Engineer: The design is a 72-residue minibinder against a DUF306 domain-containing protein from Marinomonas.

Target: MKTLLIFSCLVFSALAQAKEMPSTELIQARLDASGLTKVGQWNDSQDGISQRIDGGTIVITKDGFAAAMELVETSDSELELSFLKANNVCVSGALESIDMAQHTTLRQSMRKSFNSSLTAYENRATTSAWGYQFKTELAKHNGSTLAICGLR

Starting binder: NDDDDGGTEEENKERVAEIMDRLAQIEDEEEFEKVLRANARFLYKHNPGAYGQAVFTLQDMREEKEERKKKQ

Predicted structure:
Amino acid sequence: MKTLLIFSCLVFSALAQAKEMPSTELIQARLDASGLTKVGQWNDSQDGISQRIDGGTIVITKDGFAAAMELVETSDSELELSFLKANNVCVSGALESIDMAQHTTLRQSMRKSFNSSLTAYENRATTSAWGYQFKTELAKHNGSTLAICGLR
Amino acid sequence: NDDDDGGTEEENKERVAEIMDRLAQIEDEEEFEKVLRANARFLYKHNPGAYGQAVFTLQDMREEKEERKKKQ
Repeated sequence: MKTLLIFSCLVFSALAQAKEMPSTELIQARLDASGLTKVGQWNDSQDGISQRIDGGTIVITKDGFAAAMELVETSDSELELSFLKANNVCVSGALESIDMAQHTTLRQSMRKSFNSSLTAYENRATTSAWGYQFKTELAKHNGSTLAICGLR
Repeated sequence: NDDDDGGTEEENKERVAEIMDRLAQIEDEEEFEKVLRANARFLYKHNPGAYGQAVFTLQDMREEKEERKKKQ
């Protein structure tokens, strides 16, 4: 009886899996309705669909939402603006994907997770967001700095 | 422990922490922005995450100020 309770706790933890992301079509519809993306501008990609937006690229795959946002390091004001834009696209895009855009507390938590990725030694972080995994990373690509994020 | 002349990794981490501690004590948006912009490049170069935290703190101050204006 007592070992069964301990075993049940372990089994329960092993069964606590991440939620399945909404379909590509549903995520696409939600992002379009939010104004983060435009209906007529989606392109096929190797792993799903993608759209070039102001300051970066949004990608939807079978695994979920992703974005790669450019940080403009040429001036202090452009760095500030591009950083705010990257965070907004990443956090709002992730929340719109799962229909949680109005959840103020979750939004603030994900803003912090995005910023934590930039304080981590390896410039990346993962946090749980309502049963999903929100991942962020700062990376160099062709001499540009990208803020890369995803919800899956 | 008190050597703030160098550019070593540890010295840069200490200076980032000092800037962030100073920013955490500022309640006025205009003063926060002034201090942040005076230190923005150092923060971003040595700890881009600390830079991001400060930028969002400033943005939160701006949003709170704007909400007060709407309720007046």

How does it sit?

Analyst: Binder helices 2 and 3 lie against a largely helical site. The binder's Tyr44, Tyr51, Val55 and Phe56 cover target Leu79, Phe83 and Leu84, with salt bridges around them. Every structure and binding outcome here is computed, not measured. Each variant is compared with the baseline, the best design so far.

Engineer: Binder Arg41 forms a salt bridge with target Asp76 and hydrogen bonds to the backbone of Glu73 and Ser75. What does Arg41Asn do?

Analyst: It ranks lower, with no reliable placement on the target. Asparagine is short and neutral, so it probably cannot maintain those links.

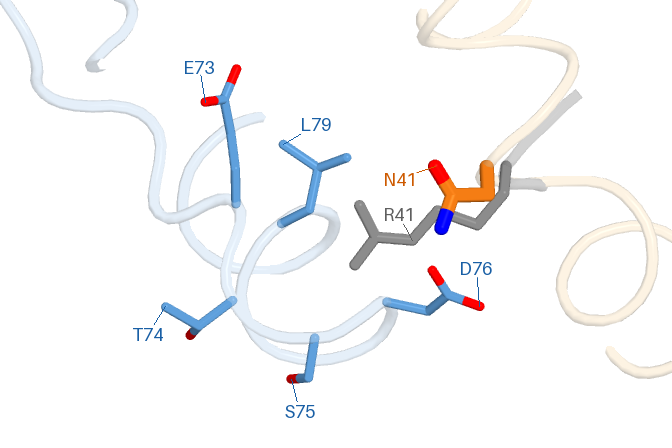
Arg41Asn near target Glu73, Ser75 and Asp76, with the old side chain gray, the new one orange and target residues blue. Throughout, dashed lines are the polar contacts of just the one model drawn; the text goes by what most predictions agree on, which may be fewer bonds.

Engineer: Tyr51 rests on target Leu79 and Phe83 and hydrogen bonds to the Glu80 backbone. What about Tyr51His?

Analyst: Predicted affinity decreases sharply, and the pose becomes uncertain. A smaller, more polar ring likely covers this hydrophobic patch poorly.

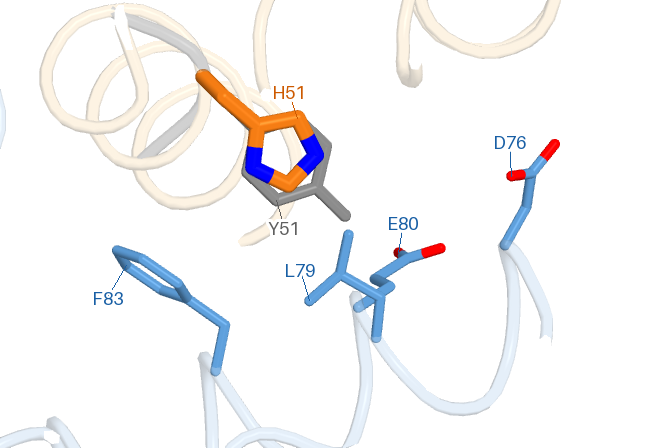
Tyr51His laid onto the baseline pose, near target Leu79, Glu80 and Phe83.

Engineer: Suppose Tyr51Ile comes with Asn47Gln and Val55Ala. Asn47 grazes target Thr119, and Val55 leans on Leu84.

Analyst: That scores far below the baseline, without a dependable pose. Shrinking two hydrophobic contacts may be responsible, but the effects cannot be separated.

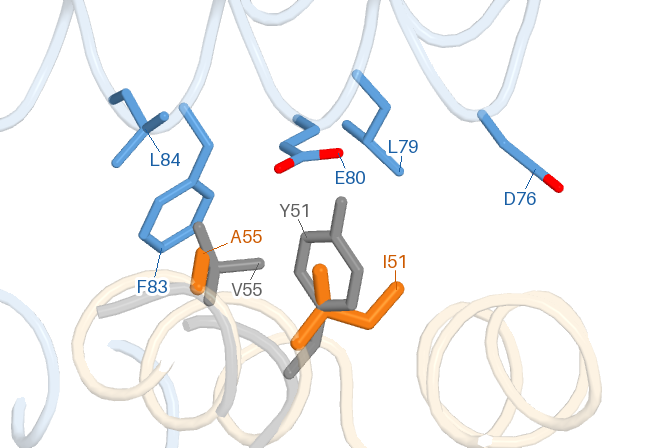
Tyr51Ile and Val55Ala laid onto the baseline pose, near target Leu79, Phe83 and Leu84.

Engineer: And Arg41Gln, Asn47Pro and Leu58Gln? Arg41 pairs with target Asp76, while the other two only brush Thr119 and Glu80.

Analyst: The set is predicted to be very damaging, and docking is unresolved. The charge at 41 is gone again, and proline could also distort the loop before helix 3.

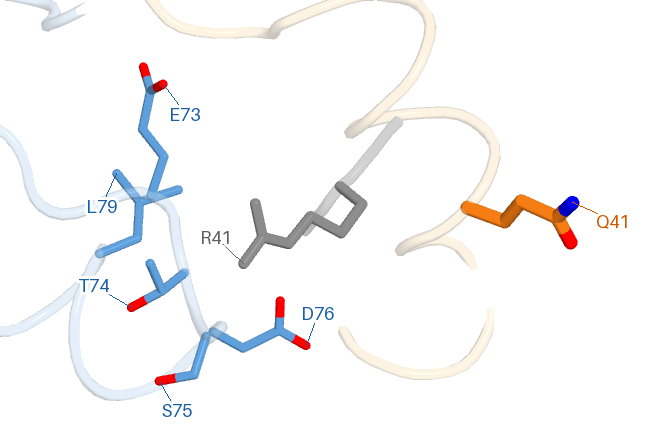
Arg41Gln laid onto the baseline pose, near target Glu73 and Asp76.

Engineer: What if Tyr51Asn alone replaces the ring over target Leu79 and Phe83?

Analyst: It ranks far lower, with no trustworthy pose. As with histidine, a small polar group seems a poor substitute on this greasy surface.

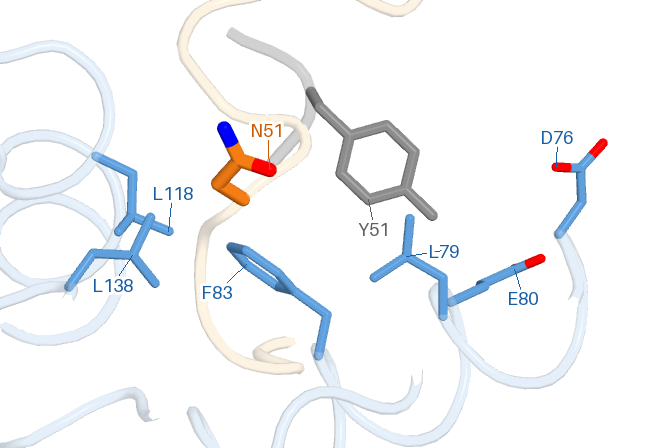
Tyr51Asn laid onto the baseline pose, near target Leu79 and Phe83.

Engineer: Pro48, at the start of helix 3, touches target Leu138. How does Pro48Lys fare?

Analyst: It is predicted to stabilize the complex and becomes the baseline. Lysine keeps Leu138 and also reaches target Leu118, plausibly because its long hydrocarbon stem offers more packing surface.

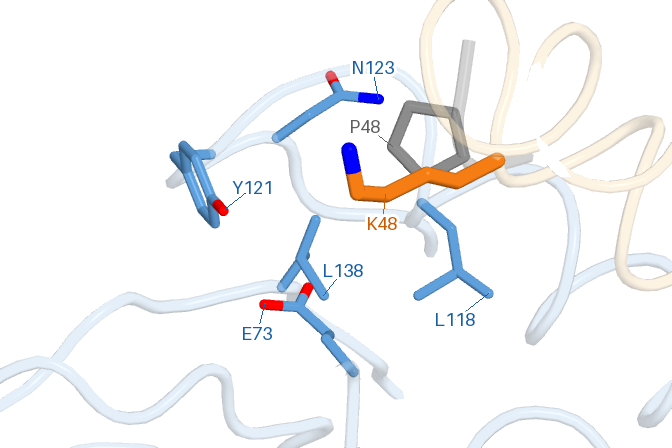
Pro48Lys near target Glu73, Leu118 and Leu138.

Engineer: Gln59 lies against target Leu84. What happens with Gln59Val?

Analyst: Predicted affinity decreases. Valine still meets Leu84, but binder Val55 loses its contact with target Glu80. Branching close to the backbone may sit awkwardly in this helix.

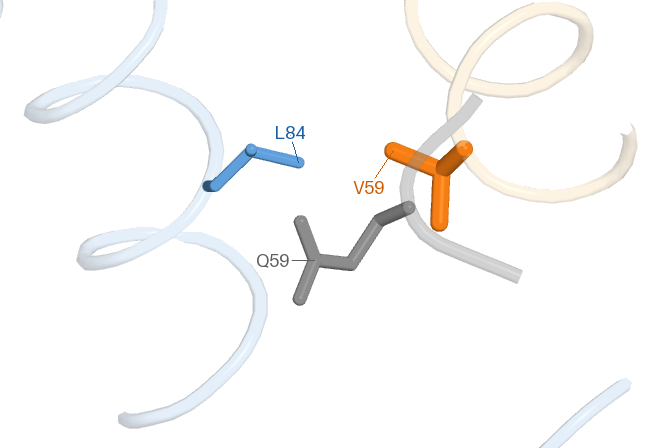
Gln59Val beside target Leu84.

Engineer: Take Val55Trp with Phe56Arg. Val55 touches target Glu80 and Leu84, and Phe56 sits among Phe83, Leu84, Asn87, Arg111 and Asn115.

Analyst: The pair is predicted to destabilize the complex severely, leaving no clear pose. Tryptophan may crowd the interface, and arginine would put a positive charge near target Arg111.

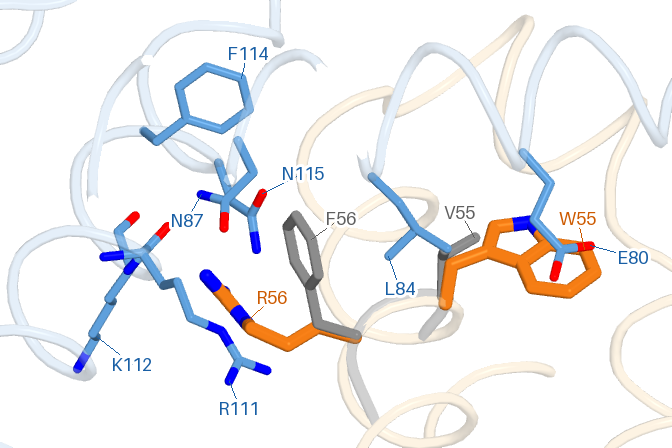
Val55Trp and Phe56Arg laid onto the baseline pose, near target Glu80, Leu84 and Arg111.

Engineer: How about Arg41Val and Tyr51Gly, at the residues contacting target Asp76 and the Leu79 and Phe83 patch?

Analyst: They score far below the baseline, and the binder has no settled position. Presumably losing both a salt bridge and a ring is costly, and glycine may loosen the helix.

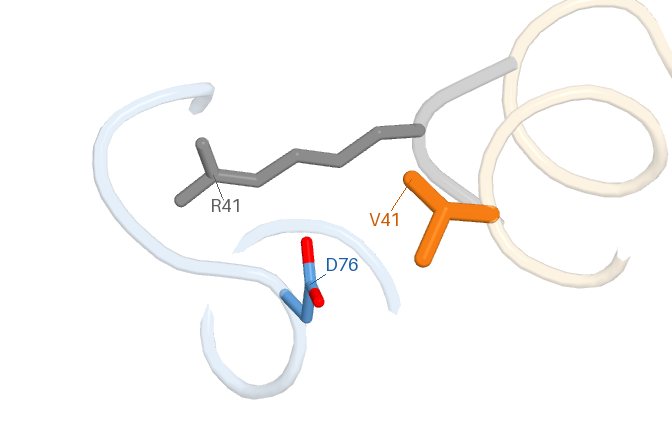
Arg41Val laid onto the baseline pose, near target Asp76.

Engineer: Tyr44 hydrogen bonds to target Glu73 and rests on it and Leu79, while Leu58 skims Glu80. What do Tyr44Leu and Leu58Met give?

Analyst: A much lower rank and an uncertain pose. Leucine cannot make that hydrogen bond, but this pair does not show which mutation matters.

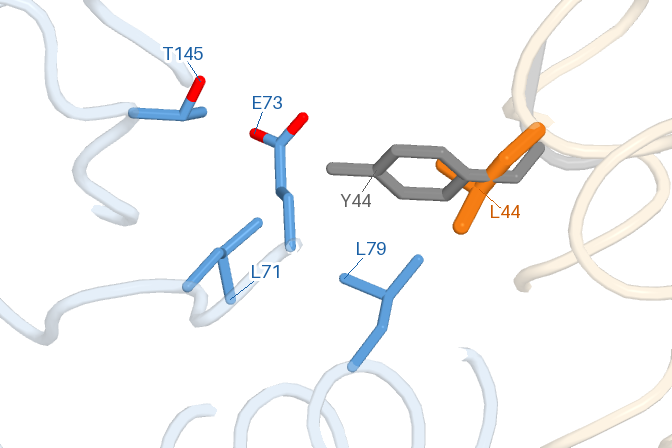
Tyr44Leu near target Glu73 and Leu79.

Engineer: Consider Gly49Glu with Phe56Ala. Gly49 lightly contacts target Asn115 and Leu118, and Phe56 fills the space between Phe83 and Arg111.

Analyst: Predicted affinity decreases steeply, with no reliable docking. Alanine probably leaves a gap, and glutamate adds bulk and charge close to the target.

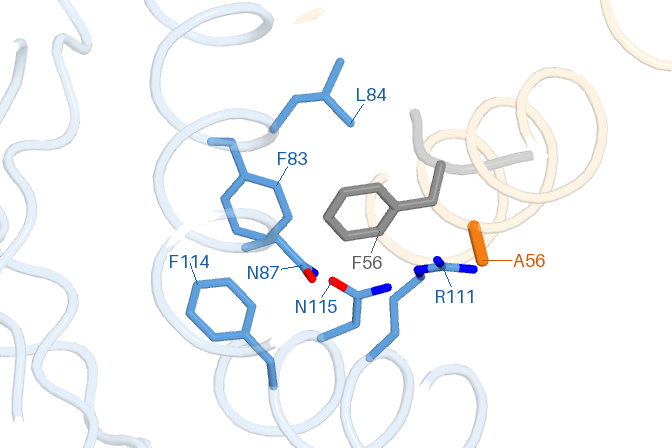
Phe56Ala among target Phe83, Leu84, Asn87 and Arg111.

Engineer: Asp60 forms a salt bridge with target Arg111. What does Asp60Leu do?

Analyst: It is predicted to be highly damaging, and the pose is no longer well defined. Leucine cannot pair with arginine, so this single mutation suggests the salt bridge is an important anchor.

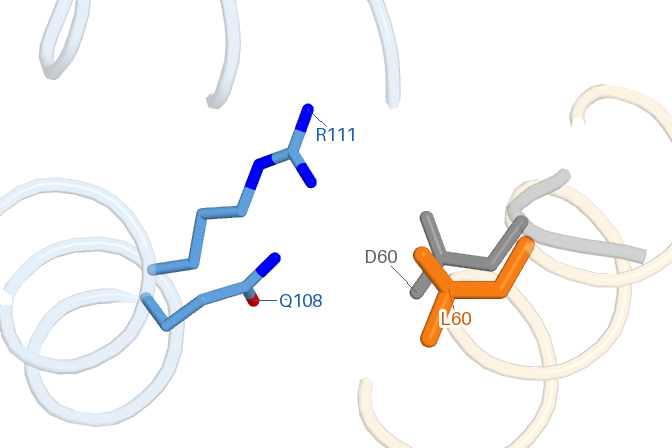
Asp60Leu near target Gln108 and Arg111.

Engineer: What about Tyr51Lys, Phe56Leu and Gln59Asn? Among the old residues' target contacts are Leu79 for Tyr51, Phe83 for Phe56 and Leu84 for Gln59.

Analyst: The variant ranks far lower and lacks a credible pose. A charge on the hydrophobic patch under position 51 is a plausible cause, though three mutations came together.

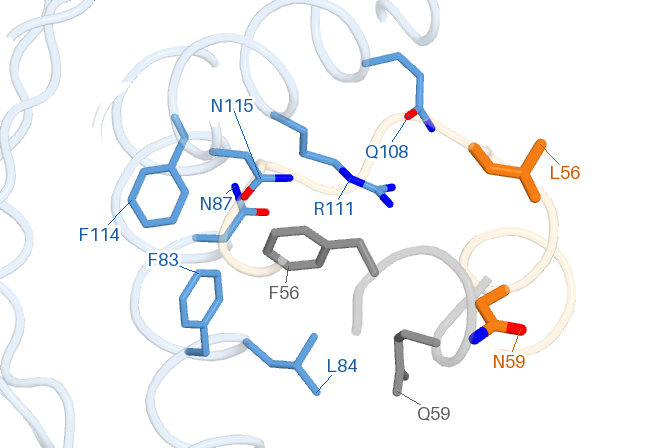
Phe56Leu and Gln59Asn laid onto the baseline pose, near target Phe83, Leu84 and Arg111.

Engineer: Lys48 touches target Leu118 and Leu138, and Val55 touches Glu80 and Leu84. How do Lys48Arg and Val55Ile compare?

Analyst: They score below the baseline. Both new residues keep the same partners, so the contacts do not explain the drop.

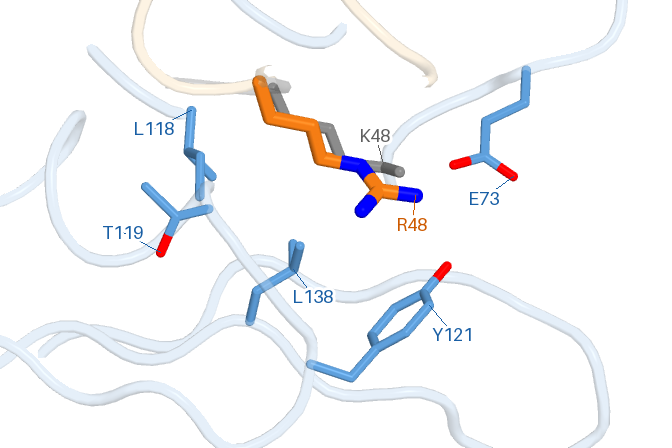
Lys48Arg near target Leu118 and Leu138.

Engineer: And Gly49Asn with Tyr51Met? Gly49 grazes target Asn115 and Leu118, and Tyr51 spans Leu79, Glu80 and Phe83.

Analyst: This is predicted to destabilize the complex. The binder shifts, with Asn49 meeting target Thr119 and Met51 keeping only Phe83. Helix 2 gains contacts with target Ser77 and Glu80, but binder Val55 leaves Glu80, and Phe56 leaves Phe83 and Leu84. The new contacts apparently do not make up for that central packing.

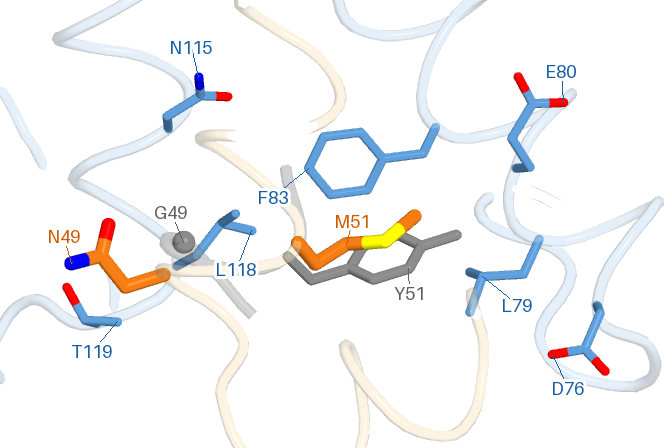
Gly49Asn and Tyr51Met near target Leu79, Phe83 and Thr119.

Engineer: What does Phe56Leu do alone, replacing the ring among target Phe83, Leu84, Asn87, Arg111 and Asn115?

Analyst: Predicted affinity increases, making this the baseline. Leucine retains Phe83, Asn87 and Arg111, while binder Lys48 loses target Leu138. The shorter contact list does not explain the gain, though a compact hydrophobic group may fit more comfortably.

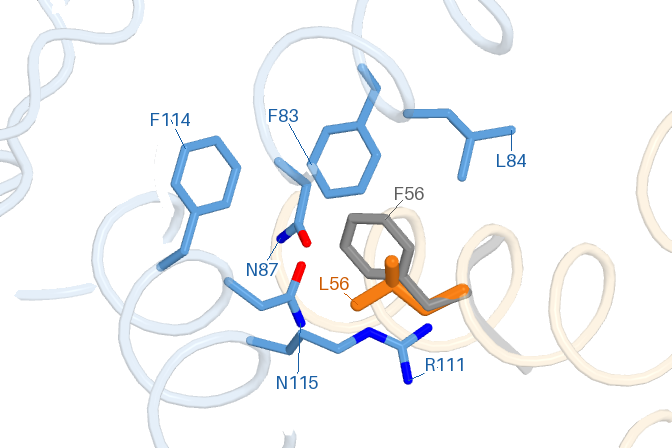
Phe56Leu among target Phe83, Asn87 and Arg111.

Engineer: Gln53 brushes target Asn115, Leu58 brushes Glu80, and Gln59 rests on Leu84. What of Gln53His, Leu58Met and Gln59Asn?

Analyst: Together they are predicted to be advantageous, and all enter the baseline. His53 and Asn59 keep the same partners, while Met58 lies more fully against Glu80, perhaps through its longer reach. Binder Lys48 regains target Leu138, and Val55 loses Glu80. No single mutation can take the credit. With Leu56 and Asn59 both accepted, Tyr51Lys looks the likely cause of the earlier triple's drop.

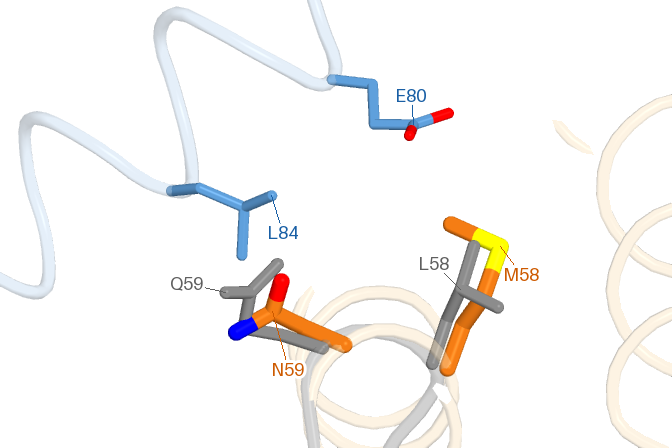
Leu58Met and Gln59Asn beside target Glu80 and Leu84.

Engineer: Arg37 forms a salt bridge with target Glu80, and Tyr44 contacts Glu73 and Leu79. What happens with Arg37Lys and Tyr44Ile?

Analyst: The pair ranks higher and is carried forward. The pose shifts, leaving Lys37 without a lasting contact and Ile44 against target Asp76 and Leu79. Binder Lys48 trades Leu118 and Leu138 for a salt bridge with target Glu73 and a hydrogen bond to Thr145, while Arg41 loses its bond to the Glu73 backbone. Removing tyrosine may free Glu73 for lysine. Tyr44Leu ranked far lower in another background, however, so removal alone is not a sufficient explanation.

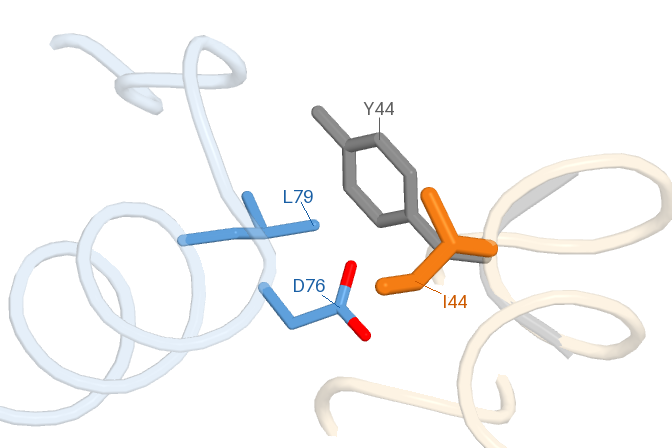
Tyr44Ile near target Asp76 and Leu79, with the old binder laid onto the new pose.

Engineer: His53 now lies against target Asn115 and Thr119. What about His53Asp?

Analyst: It scores far below the baseline, with no dependable pose. Glutamine and histidine both fit here, so a short, negatively charged side chain may be costly to bury against these neutral residues.

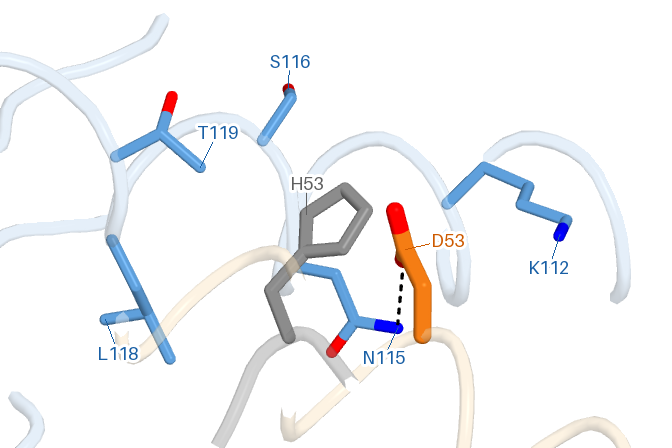
His53Asp near target Asn115 and Thr119.

Engineer: Which design is best overall, and what does this target want?

Analyst: The best carries Arg37Lys, Tyr44Ile, Pro48Lys, Gln53His, Phe56Leu, Leu58Met and Gln59Asn. It ranks far higher than the start, with a confidently predicted interface.

Final binder: NDDDDGGTEEENKERVAEIMDRLAQIEDEEEFEKVLKANARFLIKHNKGAYGHAVLTMNDMREEKEERKKKQ

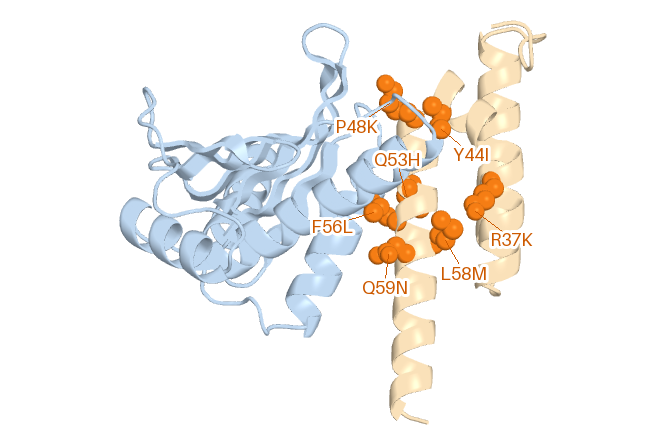
The final complex, with the target pale blue, the binder pale orange and side chains that differ from the start as orange spheres.

Analyst: The predictions favor a hydrophobic center. Binder Tyr51 covers target Leu79 and Phe83 and now hydrogen bonds to the Asp76 backbone, and every variant replacing it ranks lower. Around it, they favor medium-sized nonpolar side chains: Ile44 on target Leu79, Val55 on Leu84, and Leu56 among Leu84, Asn87, Phe114 and Asn115.

At the rim, they favor complementary charges, with binder Lys48 facing target Glu73, Arg62 facing Glu80, and Asp60 and Glu63 facing Arg111. Polar His53 and Asn59 suit the edges. Arg41 matters in the earlier pose, although it is not among the final contacts.

They disfavor removing the acid at 60, adding one at 53, or putting valine at 59. Variants with very small or charged residues in the center also rank far lower, though those mutations came in combinations.